# Side-chain substitutions in a minibinder against ClpS

How can a small helical protein grip a surface where nonpolar side chains lie among acidic ones? It must cover the nonpolar atoms without leaving nearby charges and hydroxyl groups stripped of water and short of partners. This was the problem posed by a largely helical site on the ATP-dependent Clp protease adapter protein ClpS from Rhodovibrio. All structures and changes in binding described here were computed, not measured.

Target sequence: MNEDIVTPKTDASSKTARPRMYKVLLHNDDYTPREFVVAVLYSVFGMHESKAYSVMMTAHQQGTALVAVYAKDIAETKAQEACDMARQEGHPLMLSTEPDT

Starting binder: QKEKEFFEKFIKLLEEYSEENEAFDESVLSFLKKEFKKARNKKNLKKEIFKIIRKVSKKFKVSLFFLIKIAMKAEKQ

Folding the sequences together gives this model.
Amino acid sequence: MNEDIVTPKTDASSKTARPRMYKVLLHNDDYTPREFVVAVLYSVFGMHESKAYSVMMTAHQQGTALVAVYAKDIAETKAQEACDMARQEGHPLMLSTEPDT
Amino acid sequence: QKEKEFFEKFIKLLEEYSEENEAFDESVLSFLKKEFKKARNKKNLKKEIFKIIRKVSKKFKVSLFFLIKIAMKAEKQ
Repeated sequence: MNEDIVTPKTDASSKTARPRMYKVLLHNDDYTPREFVVAVLYSVFGMHESKAYSVMMTAHQQGTALVAVYAKDIAETKAQEACDMARQEGHPLMLSTEPDT
Repeated sequence: QKEKEFFEKFIKLLEEYSEENEAFDESVLSFLKKEFKKARNKKNLKKEIFKIIRKVSKKFKVSLFFLIKIAMKAEKQ
């Protein structure tokens, strides 16, 4: 028996639910220069250079890295800005969004 | 205050580069300075700097990456 399902949680009420938050994820690739990835994280996401380098290295080591969490519209806009910057410079860099639970 | 120092260092570095690199000519630098003058008194100067950098990159076909590298260098100094 599932004791956690006595009644629907507040999600069913939907009155003043906070906006669903979205992760921005950085994906590793073998072609985008590391310095360029750092520049994107710095300029689009406001990371200091040392943090940006750390996030870039996490993606390199683990395949993906969490960049930031925003409301949906902001997350999608920021991810698109970063991808557009990469395409303008001819790089395959990819950032994506997904729900933060 | 720190954003004003950042702006001044950024411009100084661009001026030095302009003297050494004919591809980054005086018209680009003049446009940059003009746009920064308009933004000087705004409260979020660093955000305005990145807006201007994107505009310059598109208008003059200057590498966005290059401009951002100079901005990062200016912030470290």

The 77-residue binder met the target through helices 3 and 4. Along helix 4, Leu64, Phe65, Ile68 and Met72 covered a patch that included the target's Phe36, Ala39, Tyr42 and Met85. Each mutant was made from, and compared with, the best design so far, called the reference.

## Phe6→Val, Ile68→Thr and Met72→His

With Phe6→Val, Ile68→Thr and Met72→His, the binder ranked far lower than the start. No reliable complex was obtained, so only the old contacts offered clues. Ile68 and Met72 had both covered the target's Ala39 and Tyr42, while Phe6 in helix 1 only grazed Tyr42. Polar replacements probably suited that methyl group and aromatic ring poorly.

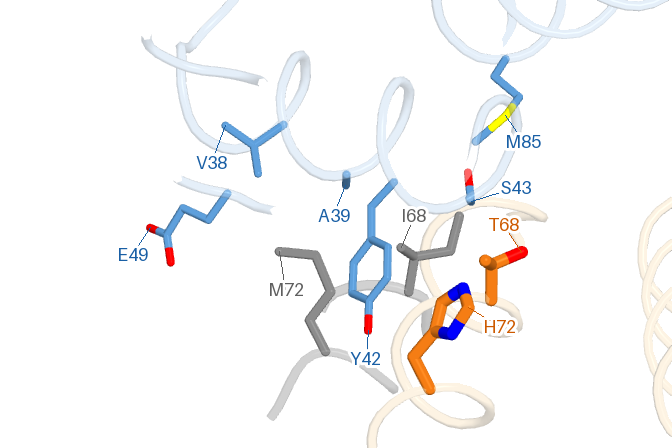
Ile68→Thr and Met72→His, with old side chains gray and new ones orange, beside target Val38, Ala39, Tyr42, Ser43, Glu49 and Met85 in blue. Throughout, dashed lines are the polar contacts of just the one model drawn; the text counts only contacts that most of the models share.

## Arg54→Lys, Phe65→Leu and Glu75→Arg

Combining Arg54→Lys, Phe65→Leu and Glu75→Arg was predicted to weaken binding greatly, and the binder's placement became uncertain. Phe65 had rested against target Glu35, Phe36, Ala39 and Glu89, and Glu75 had hydrogen-bonded to target Tyr42. Arg54 in helix 3 had made only marginal contact. Losing an aromatic ring, a hydrogen-bond acceptor or both may explain the result.

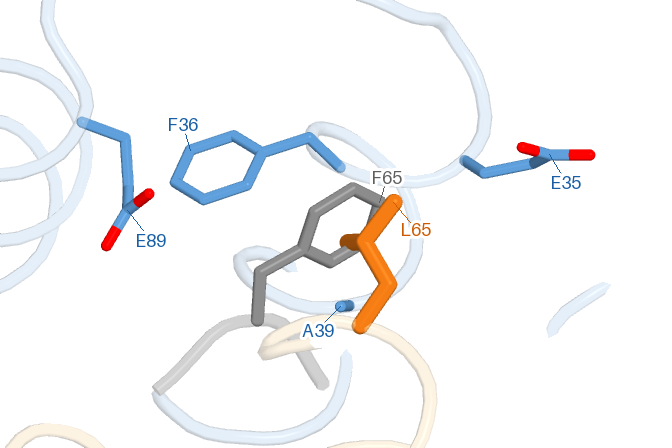
Phe65→Leu beside target Glu35, Phe36, Ala39 and Glu89.

## Phe65→Tyr, Lys69→Phe and Glu75→Ser

After Phe65→Tyr, Lys69→Phe and Glu75→Ser, computed binding went down sharply, with no dependable structure to inspect. The ring at binder position 65 gained a hydroxyl, a positive charge beside target Glu35 disappeared, and serine was probably too short to reach target Tyr42. These effects could not be separated.

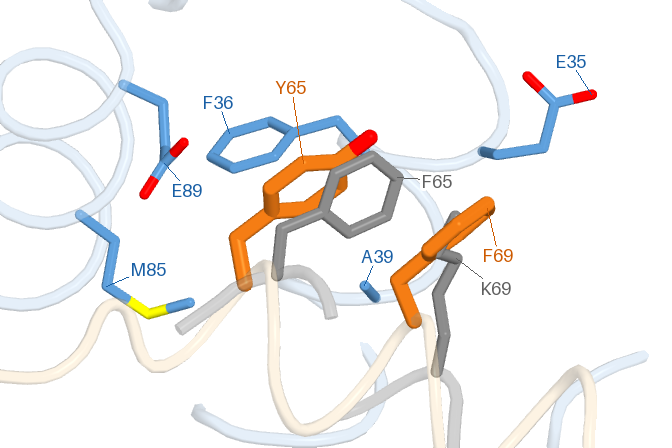
Phe65→Tyr and Lys69→Phe with target Glu35, Phe36, Ala39, Met85 and Glu89.

## Ala71→Gly, Met72→Ala and Lys76→His

The mutant carrying Ala71→Gly, Met72→Ala and Lys76→His ranked far worse and could not be placed reliably. Met72 had touched target Ala39, Tyr42 and Glu49, and Lys76 had formed a salt bridge with that glutamate. Alanine offers little packing surface and histidine is mostly uncharged, so both roles were probably lost. Glycine may also have loosened helix 4.

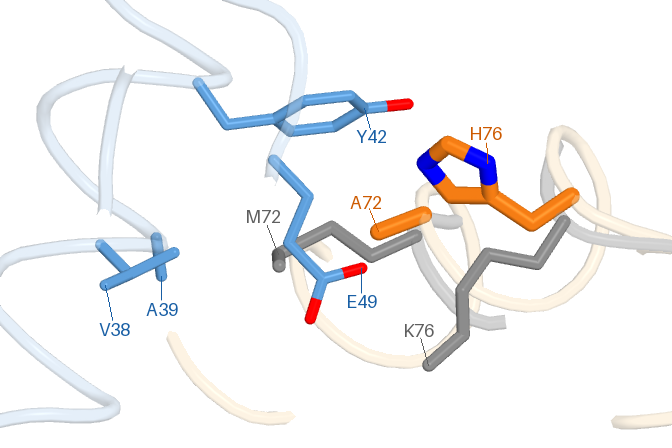
Met72→Ala and Lys76→His, laid onto the reference pose, with target Val38, Ala39, Tyr42 and Glu49.

## Phe50→Val, Ser57→Pro and Leu64→Ile

Together, Phe50→Val, Ser57→Pro and Leu64→Ile were expected to reduce affinity severely, and no convincing complex emerged. Phe50 had lain against target Tyr42 and Ser43, Ser57 had hydrogen-bonded to target Gln88, and Leu64 had covered target Met85. Proline lacks both serine's hydroxyl and a backbone amide hydrogen, so it may have distorted helix 3 while the other changes altered packing.

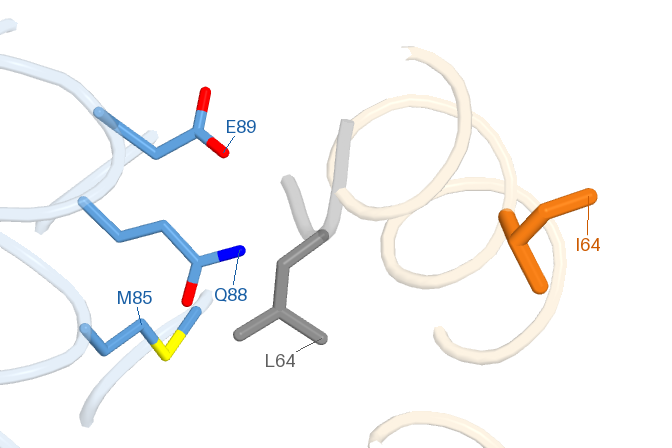
Leu64→Ile, laid onto the reference pose, with target Met85, Gln88 and Glu89.

## Ala71→Gln

The single substitution Ala71→Gln was predicted to strengthen binding. Alanine in helix 4 had scarcely reached target Tyr42, whereas glutamine lay against it and formed a hydrogen bond. A longer side chain ending in an amide plausibly suited tyrosine's combination of ring and hydroxyl.

Contacts from helix 3 changed too. Binder Lys46 reached target Gly46 and hydrogen-bonded to the backbone of Met47, while binder Phe50 exchanged target Tyr42 for Val44. This mutant became the reference.

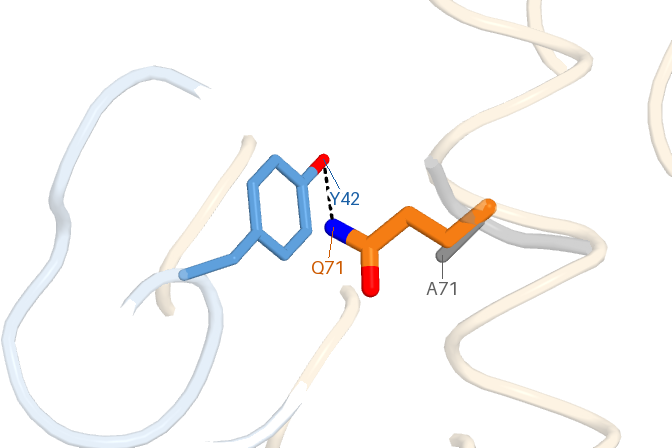
Ala71→Gln beside target Tyr42.

## Ser63→His and Phe65→Thr

With Ser63→His and Phe65→Thr, the design ranked far lower, and its bound arrangement was unresolved. Ser63, in the loop before helix 4, had only brushed target Glu89, but Phe65 had covered target Glu35, Phe36 and Ala39. Small, polar threonine probably could not replace the ring, although the histidine may have contributed.

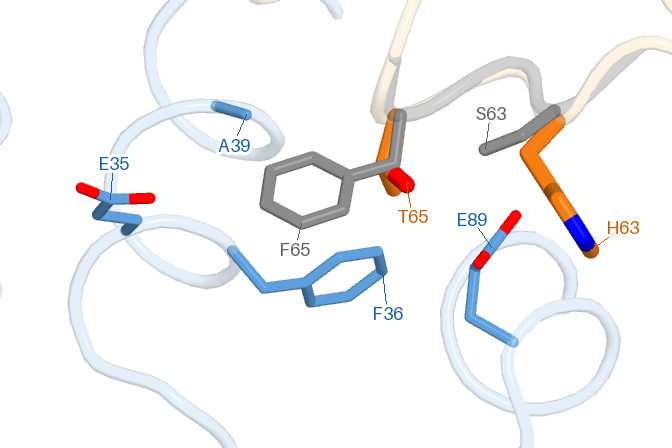
Phe65→Thr and Ser63→His, laid onto the reference pose, with target Glu35, Phe36, Ala39 and Glu89.

## Leu64→Trp, Gln71→Ile and Met72→Ile

Introducing Leu64→Trp, Gln71→Ile and Met72→Ile sent computed binding down steeply. Tryptophan spread beyond target Met85 to Phe36, Ala39, Val40 and Glu89, and the binder shifted. Both isoleucines touched target Tyr42, but position 71 lost its hydrogen bond and position 72 no longer reached target Ala39 or Glu49. Broader contact at one position apparently did not make up for a disturbed fit elsewhere.

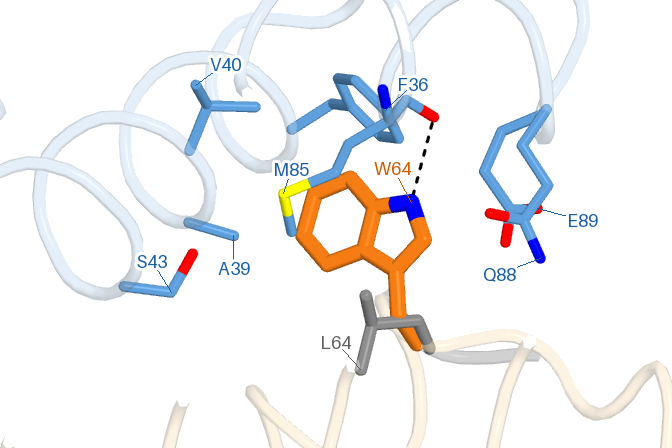
Leu64→Trp among target Phe36, Ala39, Val40, Ser43, Met85, Gln88 and Glu89.

## Phe65→Tyr and Glu75→Gly

Pairing Phe65→Tyr with Glu75→Gly was predicted to weaken binding greatly. Tyr65 kept the ring against target Phe36 and Ala39, reached Glu89 and hydrogen-bonded to Glu35. Gly75, however, gave up the hydrogen bond and packing with target Tyr42, which binder Ile68 also stopped touching. Those losses, perhaps compounded by glycine's low helix propensity, were the likelier cause.

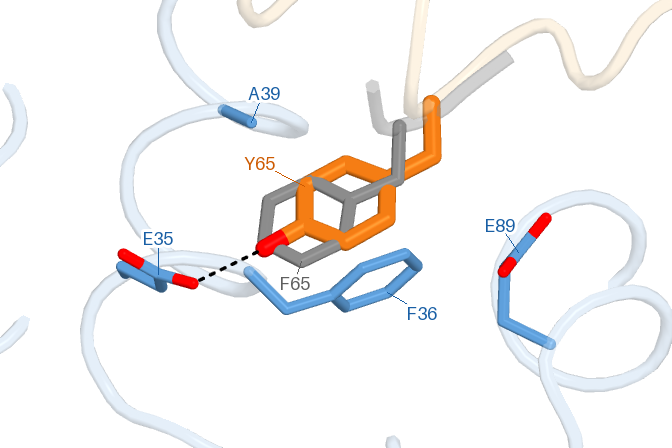
Phe65→Tyr beside target Glu35, Phe36, Ala39 and Glu89.

## Phe7→Ile and Phe65→Tyr

The combination of Phe7→Ile and Phe65→Tyr ranked higher. Tyr65 again hydrogen-bonded to target Glu35 while touching Phe36, Ala39 and Glu89, and binder Arg54 gained packing against target Glu81. A ring tipped with a hydroxyl seemed well matched to a nonpolar patch with an acidic edge.

This result pointed to Gly75 as the previous mutant's liability. Still, Ile7 in helix 1 may have helped indirectly, although neither residue at that position touched the target steadily. Both substitutions were carried forward.

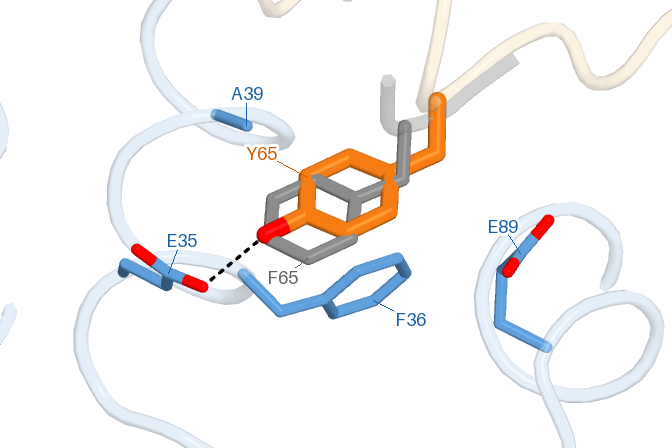
Phe65→Tyr with target Glu35, Phe36, Ala39 and Glu89.

## Asn44→Asp, Arg54→Lys and Leu64→Arg

As a group, Asn44→Asp, Arg54→Lys and Leu64→Arg were expected to enhance affinity. Arg64 preserved leucine's contact with target Met85 and added packing and a salt bridge with Glu81. Arginine may have suited this boundary because it carries a positive charge on a hydrocarbon stem.

Lys54 kept its predecessor's salt bridge to target Glu81, while binder loop position 44 remained out of contact. Binder Phe50 returned from target Val44 to Tyr42, and binder Lys46 left target Gly46 and Met47. All three substitutions entered the reference, their separate contributions unknown.

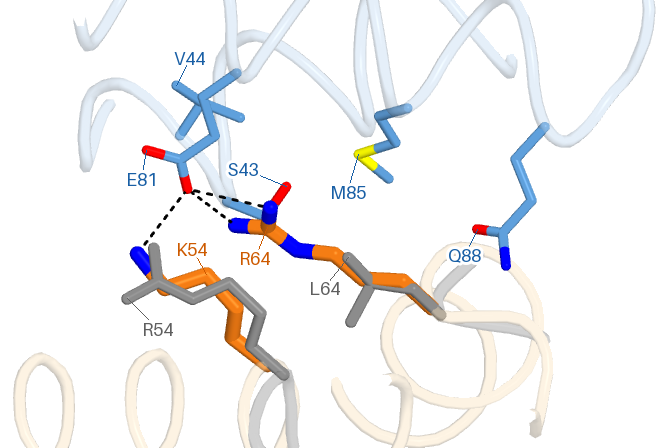
Leu64→Arg and Arg54→Lys with target Ser43, Val44, Glu81, Met85 and Gln88.

## Phe50→Ile, Phe60→Tyr and Ile68→Val

With Phe50→Ile, Phe60→Tyr and Ile68→Val, computed binding went up. Ile50 retained target Ser43 but released Tyr42, and Val68 touched target Met85 as well as Ala39, Tyr42 and Ser43. Position 60 in helix 3 had no lasting target contact before or after. Binder Arg64 gained hydrogen bonds to target Ser43 and, through its own backbone, Gln88. Smaller nonpolar side chains may have let the helices settle more snugly. The whole set was kept.

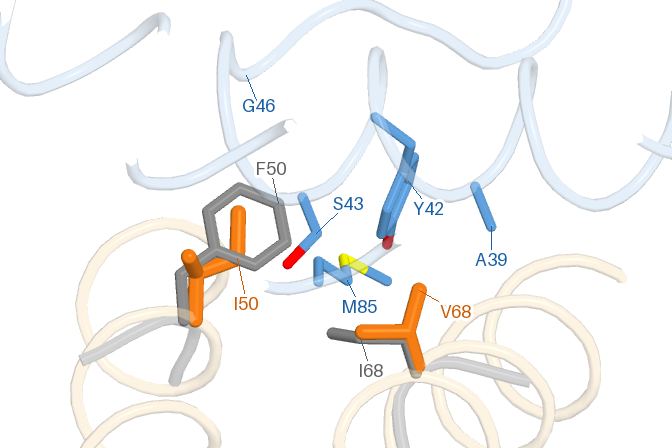
Ile68→Val and Phe50→Ile with target Ala39, Tyr42, Ser43, Gly46 and Met85.

## Ile50→Trp and Ser63→Thr

Ile50→Trp and Ser63→Thr left predicted binding essentially unchanged. Tryptophan extended to target Val44 and Met85 and hydrogen-bonded to Glu81. Thr63 kept the hydrogen bond that serine by then made to target Glu89, and also touched Gln88. Meanwhile, binder Arg64 lost its hydrogen bond to target Ser43, salt bridge with Glu81 and contact with Met85. Trp50 and Arg64 appeared to compete for the same surface, and the reference was retained.

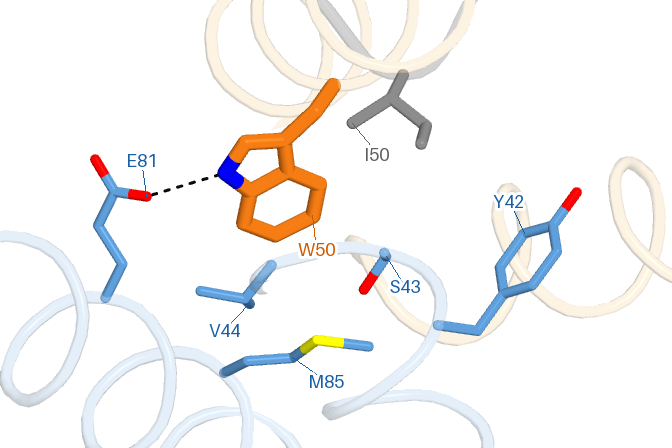
Ile50→Trp beside target Tyr42, Ser43, Val44, Glu81 and Met85.

## Phe10→Leu and Leu14→Val

The helix 1 mutant with Phe10→Leu and Leu14→Val ranked worse. Neither position engaged the target in either form, yet binder Ile50 lost its packing and Arg64 its hydrogen bond with target Ser43. The salt bridge from Lys54 to target Glu81 also disappeared. Smaller side chains may have disturbed the fold supporting the interface.

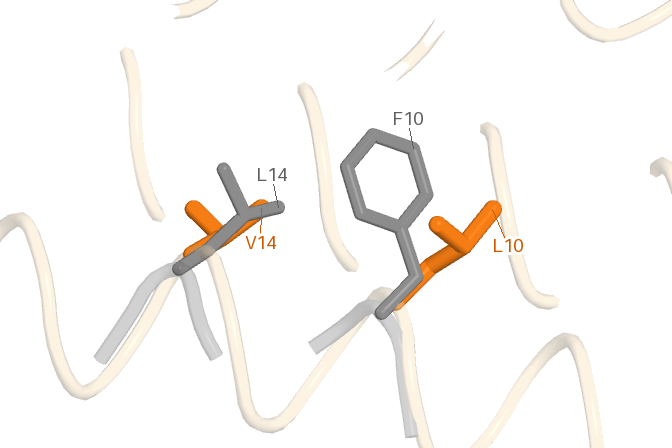
Phe10→Leu and Leu14→Val, with the old binder laid onto the new pose and no target residue near enough to draw.

## Leu14→Val, Phe24→Leu and Lys37→Tyr

Leu14→Val, Phe24→Leu and Lys37→Tyr were together expected to reduce affinity. These binder positions, in helix 1, a loop and helix 2 respectively, had no persistent target contact before or after. The interface contacts did not explain the decline.

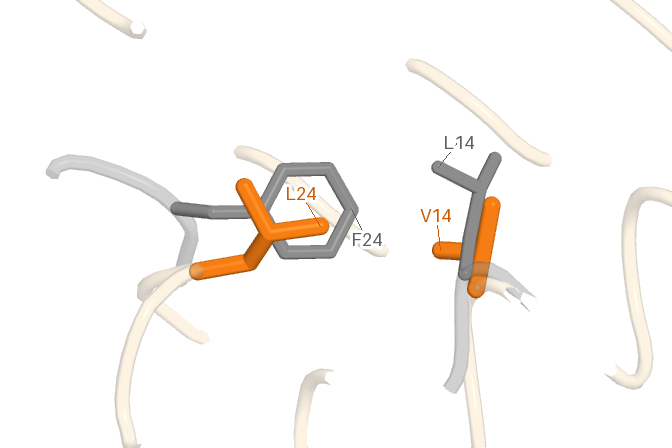
Leu14→Val and Phe24→Leu, with no target residue near enough to draw.

## Lys46→Gln and Glu75→Lys

With Lys46→Gln and Glu75→Lys, the binder ranked lower. Gln46 in helix 3 hydrogen-bonded to target Tyr42, where lysine had simply packed, but Lys75 only skimmed target Tyr42 and His48. Binder Val68 also lost target Tyr42 and Met85, and Arg64 lost its hydrogen bond to target Ser43. Lysine's charged amine cannot accept a hydrogen bond as glutamate can, and the new glutamine apparently did not compensate.

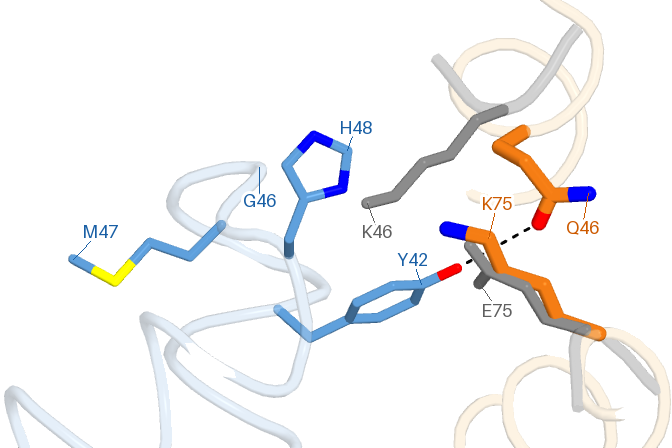
Lys46→Gln and Glu75→Lys with target Tyr42, Gly46, Met47 and His48.

## What this target wants from a binder

The best design overall ranked far higher than the start. It carried Phe7→Ile, Asn44→Asp, Phe50→Ile, Arg54→Lys, Phe60→Tyr, Leu64→Arg, Phe65→Tyr, Ile68→Val and Ala71→Gln.

Final binder: QKEKEFIEKFIKLLEEYSEENEAFDESVLSFLKKEFKKARNKKDLKKEIIKIIKKVSKKYKVSRYFLVKIQMKAEKQ

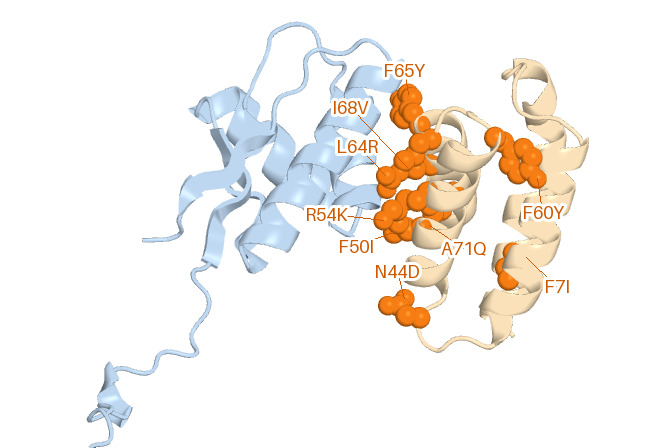
The final complex, with the target pale blue, the binder pale orange and side chains that differ from the start as orange spheres.

The predictions favored surrounding target Tyr42 with both packing and hydrogen bonds. Binder Val68 and Met72 supplied nonpolar cover, joined by Lys46, while Gln71 and Glu75 supplied polar partners long enough to reach. Only Gln71 had its benefit isolated, so the other preferences were inferred from combinations.

They also favored an aromatic residue at binder position 65, over target Phe36 and Ala39, and positive charges facing the glutamates. Lys54 and Arg64 paired with target Glu81, the arginine also covering Met85, and Lys76 paired with target Glu49. Modest nonpolar side chains sufficed at binder positions 50 and 68, while Val62 and Ser63 in the loop hydrogen-bonded to target Gln88 and Glu89, respectively.

The predictions disfavored combinations that replaced binder Met72 or Glu75, removed the ring at position 65, put glycine or proline into the contacting helices, or shrank Leu14 away from the interface. Mutants with tryptophan at position 50 or 64 reached more of the target from that position without ranking higher, which suggested judging each new contact together with those it displaced.